Designing a nanobody against the IS66 accessory protein TnpB

The target is TnpB, an accessory protein of an IS66 family insertion sequence element from Lactobacillaceae. The sequence used may be just one domain of it.

Target sequence: MFPNINNMKIYLICGKTDLRKGIDGLAALVTEAFSLDAYDNAIFLFCGTRSNRFKALYWNKTGFVLQAH

The site centres on a strand running from Ile10 to Ile13 and continuing into a loop at Cys14. Around it lie the strand residues Leu45, Cys47 and Phe54, the helical Phe34, and a loop holding Ile5, Asn6 and Met8.

Starting nanobody: QVQLQESGGGLVQAGGSLRLSCAASGRTDSIKLMGWFRKAPGKEREFVAAIIWSVGLTYYADSVKGRFAFSRDNAKNTVYLQMNSLKPEDTAVYYCVAVTKGGMVNIKEPEDGYWGQGTQVTVSS

Modelled complex:
Amino acid sequence: MFPNINNMKIYLICGKTDLRKGIDGLAALVTEAFSLDAYDNAIFLFCGTRSNRFKALYWNKTGFVLQAH
Amino acid sequence: QVQLQESGGGLVQAGGSLRLSCAASGRTDSIKLMGWFRKAPGKEREFVAAIIWSVGLTYYADSVKGRFAFSRDNAKNTVYLQMNSLKPEDTAVYYCVAVTKGGMVNIKEPEDGYWGQGTQVTVSS
Repeated sequence: MFPNINNMKIYLICGKTDLRKGIDGLAALVTEAFSLDAYDNAIFLFCGTRSNRFKALYWNKTGFVLQAH
Repeated sequence: QVQLQESGGGLVQAGGSLRLSCAASGRTDSIKLMGWFRKAPGKEREFVAAIIWSVGLTYYADSVKGRFAFSRDNAKNTVYLQMNSLKPEDTAVYYCVAVTKGGMVNIKEPEDGYWGQGTQVTVSS
């Protein structure tokens, strides 16, 4: 389940990510790379090593939301 | 290096269907993302659809959602765009793109992609 992505930027984080990281760990990867105005209205996709698993992280104006798939 | 070759374009009546193909060759094991974009005369290049290679997740522009279907054949390093219920506003040159670069990639505006030559799709009313 994803937010409405039509008006959002979608970033793929290339390479394999340890999806056992929690929301704070994955958010740190984003906040180290972007200022707040750069990641507002954006979704970040982290791909796991196996089983077609990924996580989506986005900023909803008050905090990061993490969705697992 | 990745080389892309599109095919399957042509002239079709409104309401008709076409299937575009994009065959990848070269360093295809490094592909992270493949996508379809289109350019109509007098308009900016427009995102159509993308597939994230490692997980098979697909995204569509709202203007084509429900009418176009993106698929792949991993054995042939080929992706397809099935275009149904075509409209005159779908008339454009359609380009395939592959992204192999690491780091963060904006899937709707890939900056360092390998692009094919394009295939013309013309939808007559």

Numbering is sequential along each chain, with no antibody scheme applied. The nanobody's CDR3 lies along the target strand and hydrogen-bonds to its backbone, while CDR2 meets the neighbouring hydrophobic surface. Each variant is built on the incumbent, the best design so far, and compared with it; edited residues always belong to the nanobody. All structures and effects here are computed predictions, with no binding measurements behind them.

S54I changes a CDR2 serine that only grazes the target's Cys47 and Asn52. The predicted effect is neutral, so the starting design stays. Ile54 brushes target Lys16, Cys47 and Ser51, while the nanobody's Met104 trades target Phe44 for Leu36. The added hydrophobic bulk apparently finds little to bury itself against.

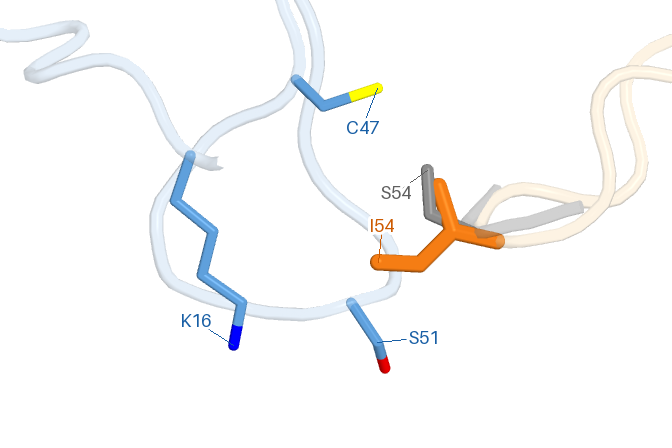
S54I near target Lys16, Cys47 and Ser51, with the old side chain gray, the new one orange and target residues blue. Each close-up shows one of several predicted models, with close polar atoms joined by dashes; the text counts only contacts that most of the models share.

Y59N replaces a CDR2 tyrosine that rests against the target's Ile5, Ile10 and Leu45. The variant ranks about level with the incumbent and is not kept. Its pose is too uncertain to assign contacts, which leaves unexplained why losing the ring costs so little.

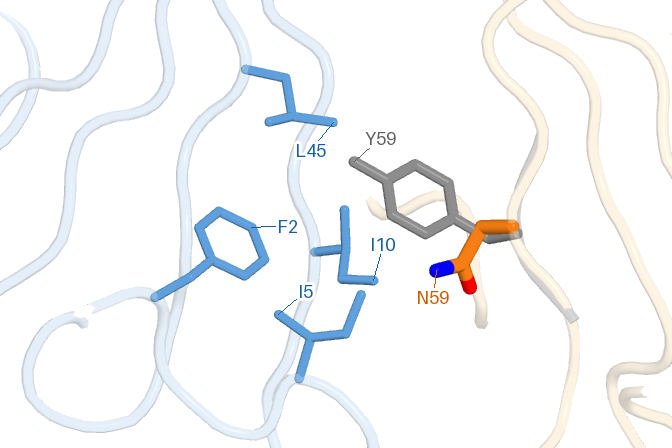
Y59N with target Phe2, Ile5, Ile10 and Leu45.

G102L/G103N/V105G edits CDR3. Gly102 skims target Cys14 and Gly103 makes a backbone hydrogen bond with it, while Val105 bonds to the backbone of target Leu12 and leans on Cys14. The combination is expected to reduce affinity. No reliable pose emerges. Glycine at 105 removes a strand-favoring hydrophobic side chain, and the two lost glycines may restrict the loop; either could be responsible.

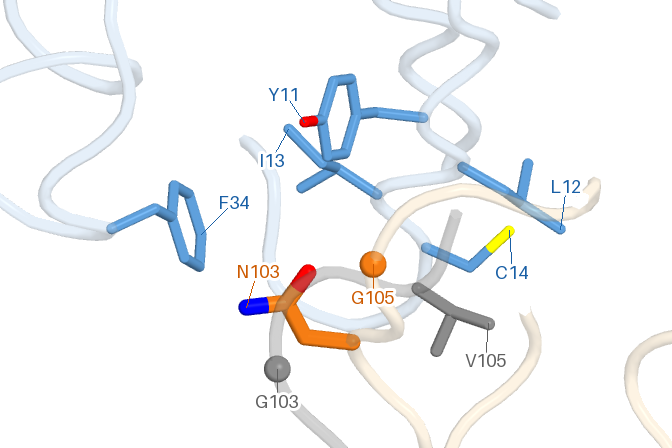
G103N and V105G beside the target stretch from Tyr11 to Cys14, and Phe34.

Y59F/G103I/I107M alters the tyrosine over target Ile5, Ile10 and Leu45, the glycine bonded to target Cys14, and CDR3's Ile107, which meets target Ile10 through both backbone and side chain. This variant ranks lower, and its placement is uncertain. Since a harsher edit at 59 is neutral, suspicion falls on the CDR3 edits, though neither is isolated.

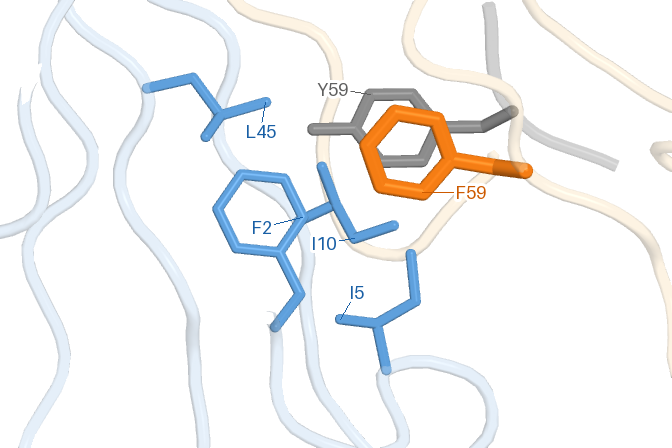
Y59F among target Phe2, Ile5, Ile10 and Leu45.

In L33Y/L57N/E111K, only CDR2's Leu57 starts with a steady partner, the target's Phe54; Leu33 in CDR1 and Glu111 in CDR3 have none. Predicted binding is essentially unchanged, and the incumbent stays. The new contacts cannot be read with confidence. These positions may matter little, or the edits may offset one another.

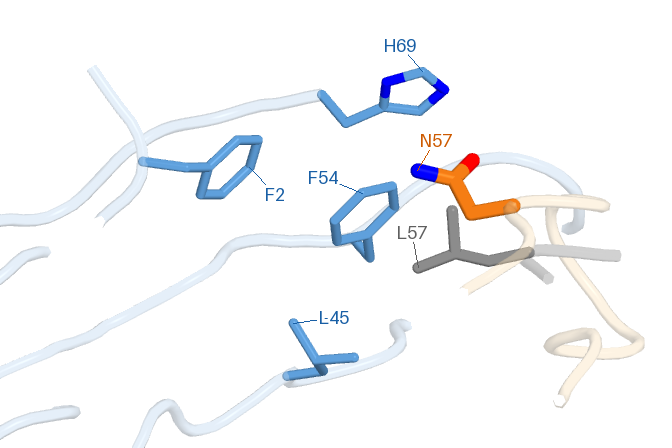
L57N with target Phe2, Leu45, Phe54 and His69.

I52F/N106D/I107L changes CDR2's Ile52, which sits against target Leu12 and Leu45, along with Asn106, against target Tyr11, and Ile107, paired with target Ile10. The variant is predicted to bind more weakly. Without a dependable pose, the cause is open: phenylalanine may crowd the interface, aspartate adds a charge, and leucine lacks the branching next to the backbone that suits isoleucine to a strand.

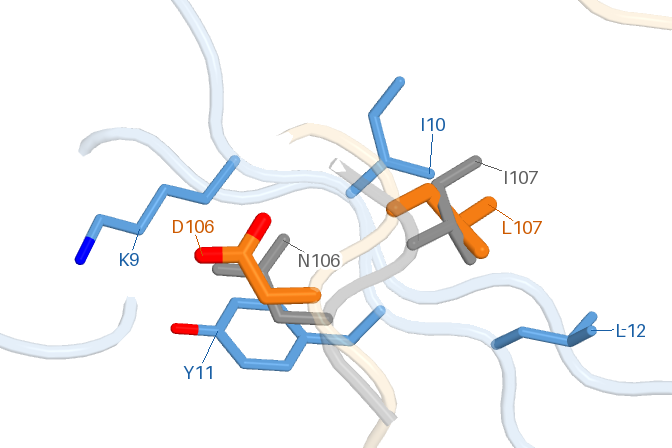
I107L and N106D along target Lys9, Ile10, Tyr11 and Leu12.

K32Y/S54E/V105I replaces CDR1's Lys32, which touches target Cys14, the loosely engaged Ser54, and Val105, which bonds to target Leu12 and touches Cys14. The predicted effect is positive, and this variant becomes the incumbent with all three edits. Tyr32 keeps the Cys14 contact, Glu54 forms a salt bridge with target Lys16, and Ile105 retains the backbone bond while its side chain now reaches Leu12 as well. The nanobody's Met104 again shifts from target Phe44 to Leu36. Charge pairing and fuller hydrophobic packing are both plausible reasons, but the credit cannot be divided.

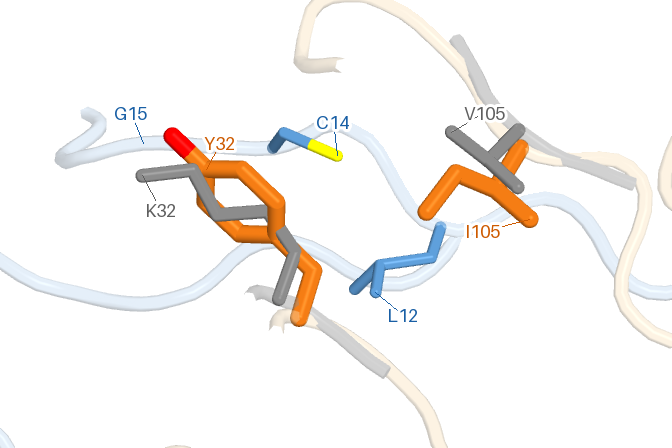
V105I and K32Y near target Leu12, Cys14 and Gly15.

E54M/G102D/N106H changes the glutamate paired with target Lys16, the glycine skimming target Cys14, and the asparagine against target Tyr11. These edits are predicted to impair binding. Met54 lies against target Cys47 and Ser51, Asp102 grazes Cys14 and Gly15, and His106 stays on Tyr11. Elsewhere the nanobody's Tyr32 gains a hydrogen bond to target Gly15 and its Leu57 reaches target Phe2, but its Lys108 loses hydrogen bonds to the backbone of target Ile5, Asn6 and Met8. Losing those bonds and the salt bridge probably outweighs the new contacts.

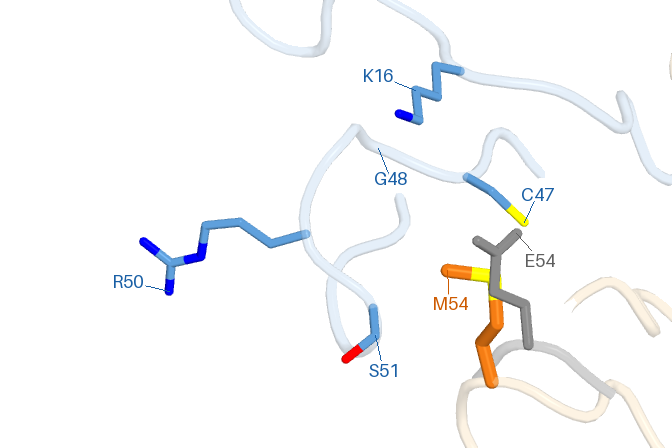
E54M with target Lys16, Cys47, Gly48, Arg50 and Ser51.

I52S/G103I/I105F involves Ile52, now touching target Leu12, Gly103, bonded to target Cys14, and Ile105, which contacts both. The variant ranks far lower. The complex cannot be placed reliably. Serine gives up hydrophobic surface, while the two bulkier CDR3 residues may obstruct the close approach that backbone pairing needs.

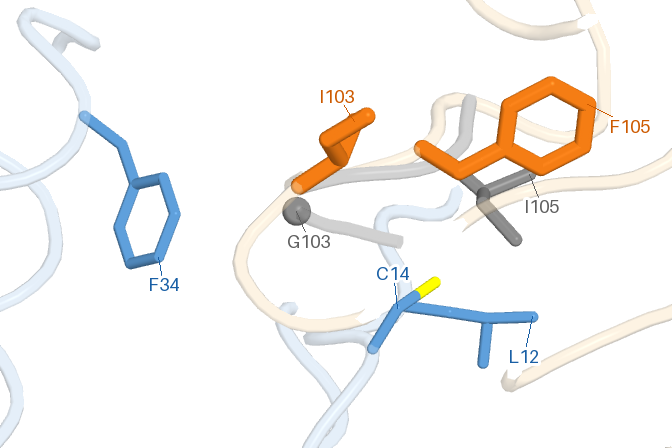
I105F and G103I with target Leu12, Cys14 and Phe34.

Y32K/I105T/N106S restores lysine in place of the tyrosine on target Cys14, and edits Ile105, over target Leu12 and Cys14, and Asn106, against target Tyr11. Affinity is expected to be reduced. The pose is doubtful, but one possible cause is that threonine, although branched like isoleucine, brings a hydroxyl to a nonpolar patch.

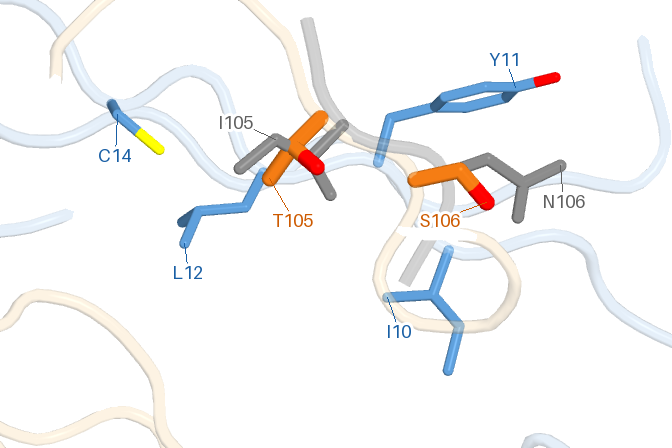
I105T and N106S along target Ile10, Tyr11, Leu12 and Cys14.

I107T is a single edit to a residue that, in the incumbent, bonds to the backbone of target Ile10 and nestles against Ile10 and Leu12. The predicted effect is strongly negative, and no trustworthy pose remains. Threonine keeps the branching and could make the same backbone bond, so the loss probably reflects its smaller, more polar side chain. The earlier methionine and leucine variants also rank lower, hinting that shape matters too, although both carry other edits.

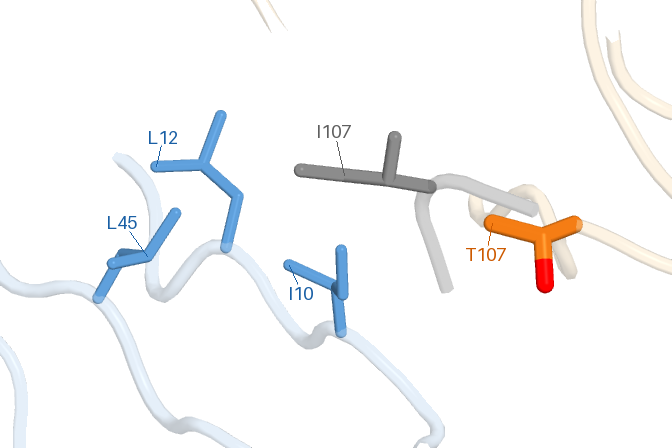
I107T, laid onto the incumbent's pose, with target Ile10, Leu12 and Leu45.

I105D, also alone, replaces the isoleucine that bonds to target Leu12 and covers Leu12 and Cys14. The variant is predicted to bind much more weakly. Its contacts are unresolved, but aspartate is a poor strand former, and burying its charge against these nonpolar residues would likely be costly.

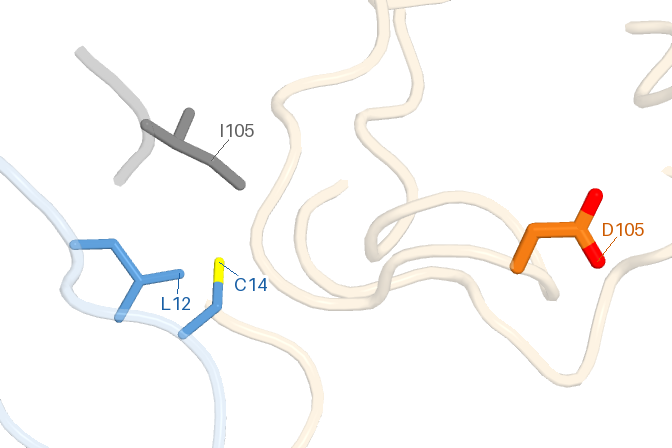
I105D, laid onto the incumbent's pose, with target Leu12 and Cys14.

Y32W/G103N/I105T edits three residues that all meet target Cys14, with Ile105 also engaging Leu12. It ranks below the incumbent. Trp32 spreads across target Cys14, Gly15, Lys16 and Cys47, and the nanobody's Leu33 now touches target Leu12. However, Asn103 contacts target Phe34 in place of the backbone bond to Cys14, and Thr105 keeps its backbone bond but loses side-chain contact with Leu12. Broader contact from CDR1 seemingly cannot compensate for a looser fit along the strand.

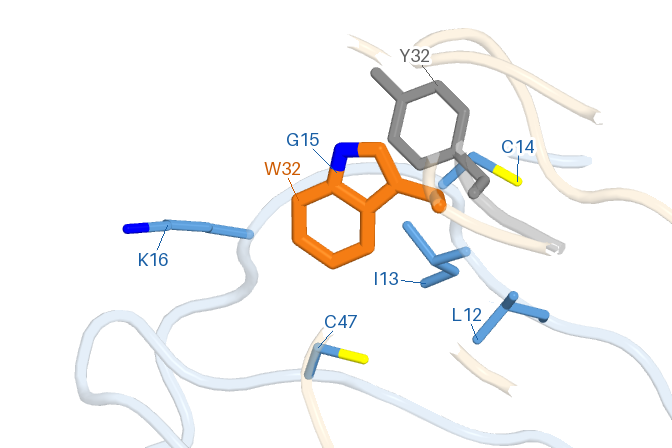
Y32W with the target stretch from Leu12 to Lys16, and Cys47.

Y32S/E54D/I107D changes the tyrosine on target Cys14, the glutamate paired with target Lys16, and the isoleucine over target Ile10 and Leu12. A large reduction in affinity is expected. No pose is well supported. Given the threonine result, a charge at 107 could be enough to explain this, though the shorter side chains at 32 and 54 may contribute.

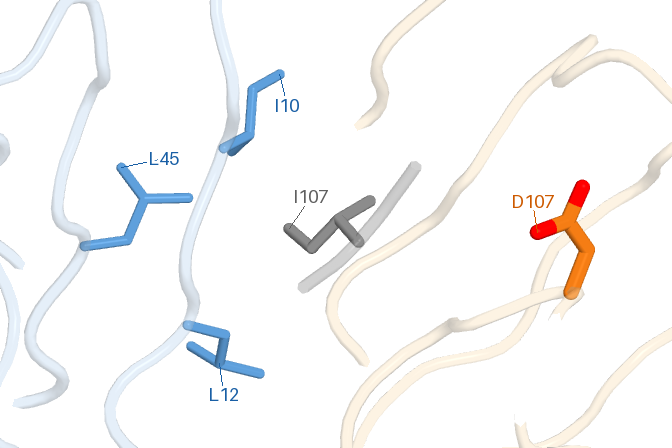
I107D, laid onto the incumbent's pose, with target Ile10, Leu12 and Leu45.

E54I/M104Y/K108S replaces the partner of target Lys16 and two CDR3 residues. Met104 lies among target Tyr11, Ile13, Phe34 and Leu36, while Lys108 touches target Ile10 and hydrogen-bonds to the backbone of Ile5, Asn6 and Met8. Together the edits are predicted to impair binding. Tyr104 keeps the methionine's partners, but Ile54 has no steady contact and Ser108 only brushes target Met8 and Ile10. The missing polar interactions are the likely cause.

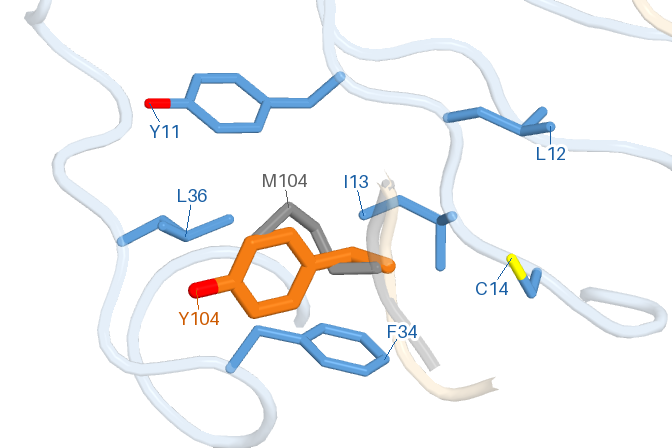
M104Y with the target stretch from Tyr11 to Cys14, Phe34 and Leu36.

M104Y by itself replaces the methionine among target Tyr11, Ile13, Phe34 and Leu36. It is expected to enhance affinity greatly, and becomes the incumbent. Tyr104 contacts Tyr11, Phe34 and Leu36, though no longer Ile13. The gain therefore does not come from new partners; a rigid ring may simply fit this partly aromatic patch better than a flexible methionine. The comparison also implies that E54I, K108S or both mask a helpful edit in the preceding variant.

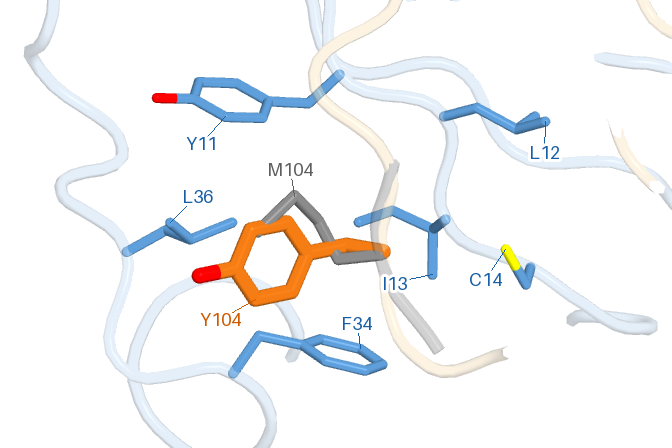
M104Y beside target Tyr11, Leu12, Ile13, Cys14, Phe34 and Leu36.

The best design overall is thus K32Y/S54E/M104Y/V105I, which ranks far higher than the start and has a confidently predicted interface.

Final nanobody: QVQLQESGGGLVQAGGSLRLSCAASGRTDSIYLMGWFRKAPGKEREFVAAIIWEVGLTYYADSVKGRFAFSRDNAKNTVYLQMNSLKPEDTAVYYCVAVTKGGYINIKEPEDGYWGQGTQVTVSS

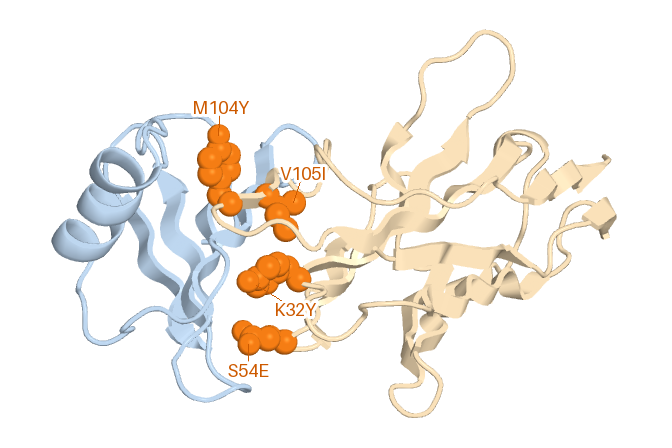
The whole final complex, with the target pale blue, the nanobody pale orange and side chains that differ from the start as orange spheres.

The predictions favor a binder whose CDR3 pairs with the target backbone at Ile10, Leu12 and Cys14, through nanobody positions 107, 105 and 103. They favor branched hydrophobic side chains at 105 and 107, isoleucine in the best design, and tyrosine at 104 facing target Tyr11, Phe34 and Leu36. Single edits support these side-chain choices most directly. Glycine at 103, asparagine at 106 and a lysine at 108 that reaches the target's loop backbone are worth retaining, although the evidence comes from combined edits.

Around this core, the best design places Tyr32 on target Cys14 and Ile52 on target Leu12. Glu54 belongs to the favored set, but its salt bridge to target Lys16 is not among the final model's contacts, so its role is uncertain. Nanobody positions 57 and 59 appear more tolerant. What the predictions disfavor is a polar or charged side chain at 105 or 107 and, less certainly, bulk at 103 or the loss of Lys108's hydrogen bonds.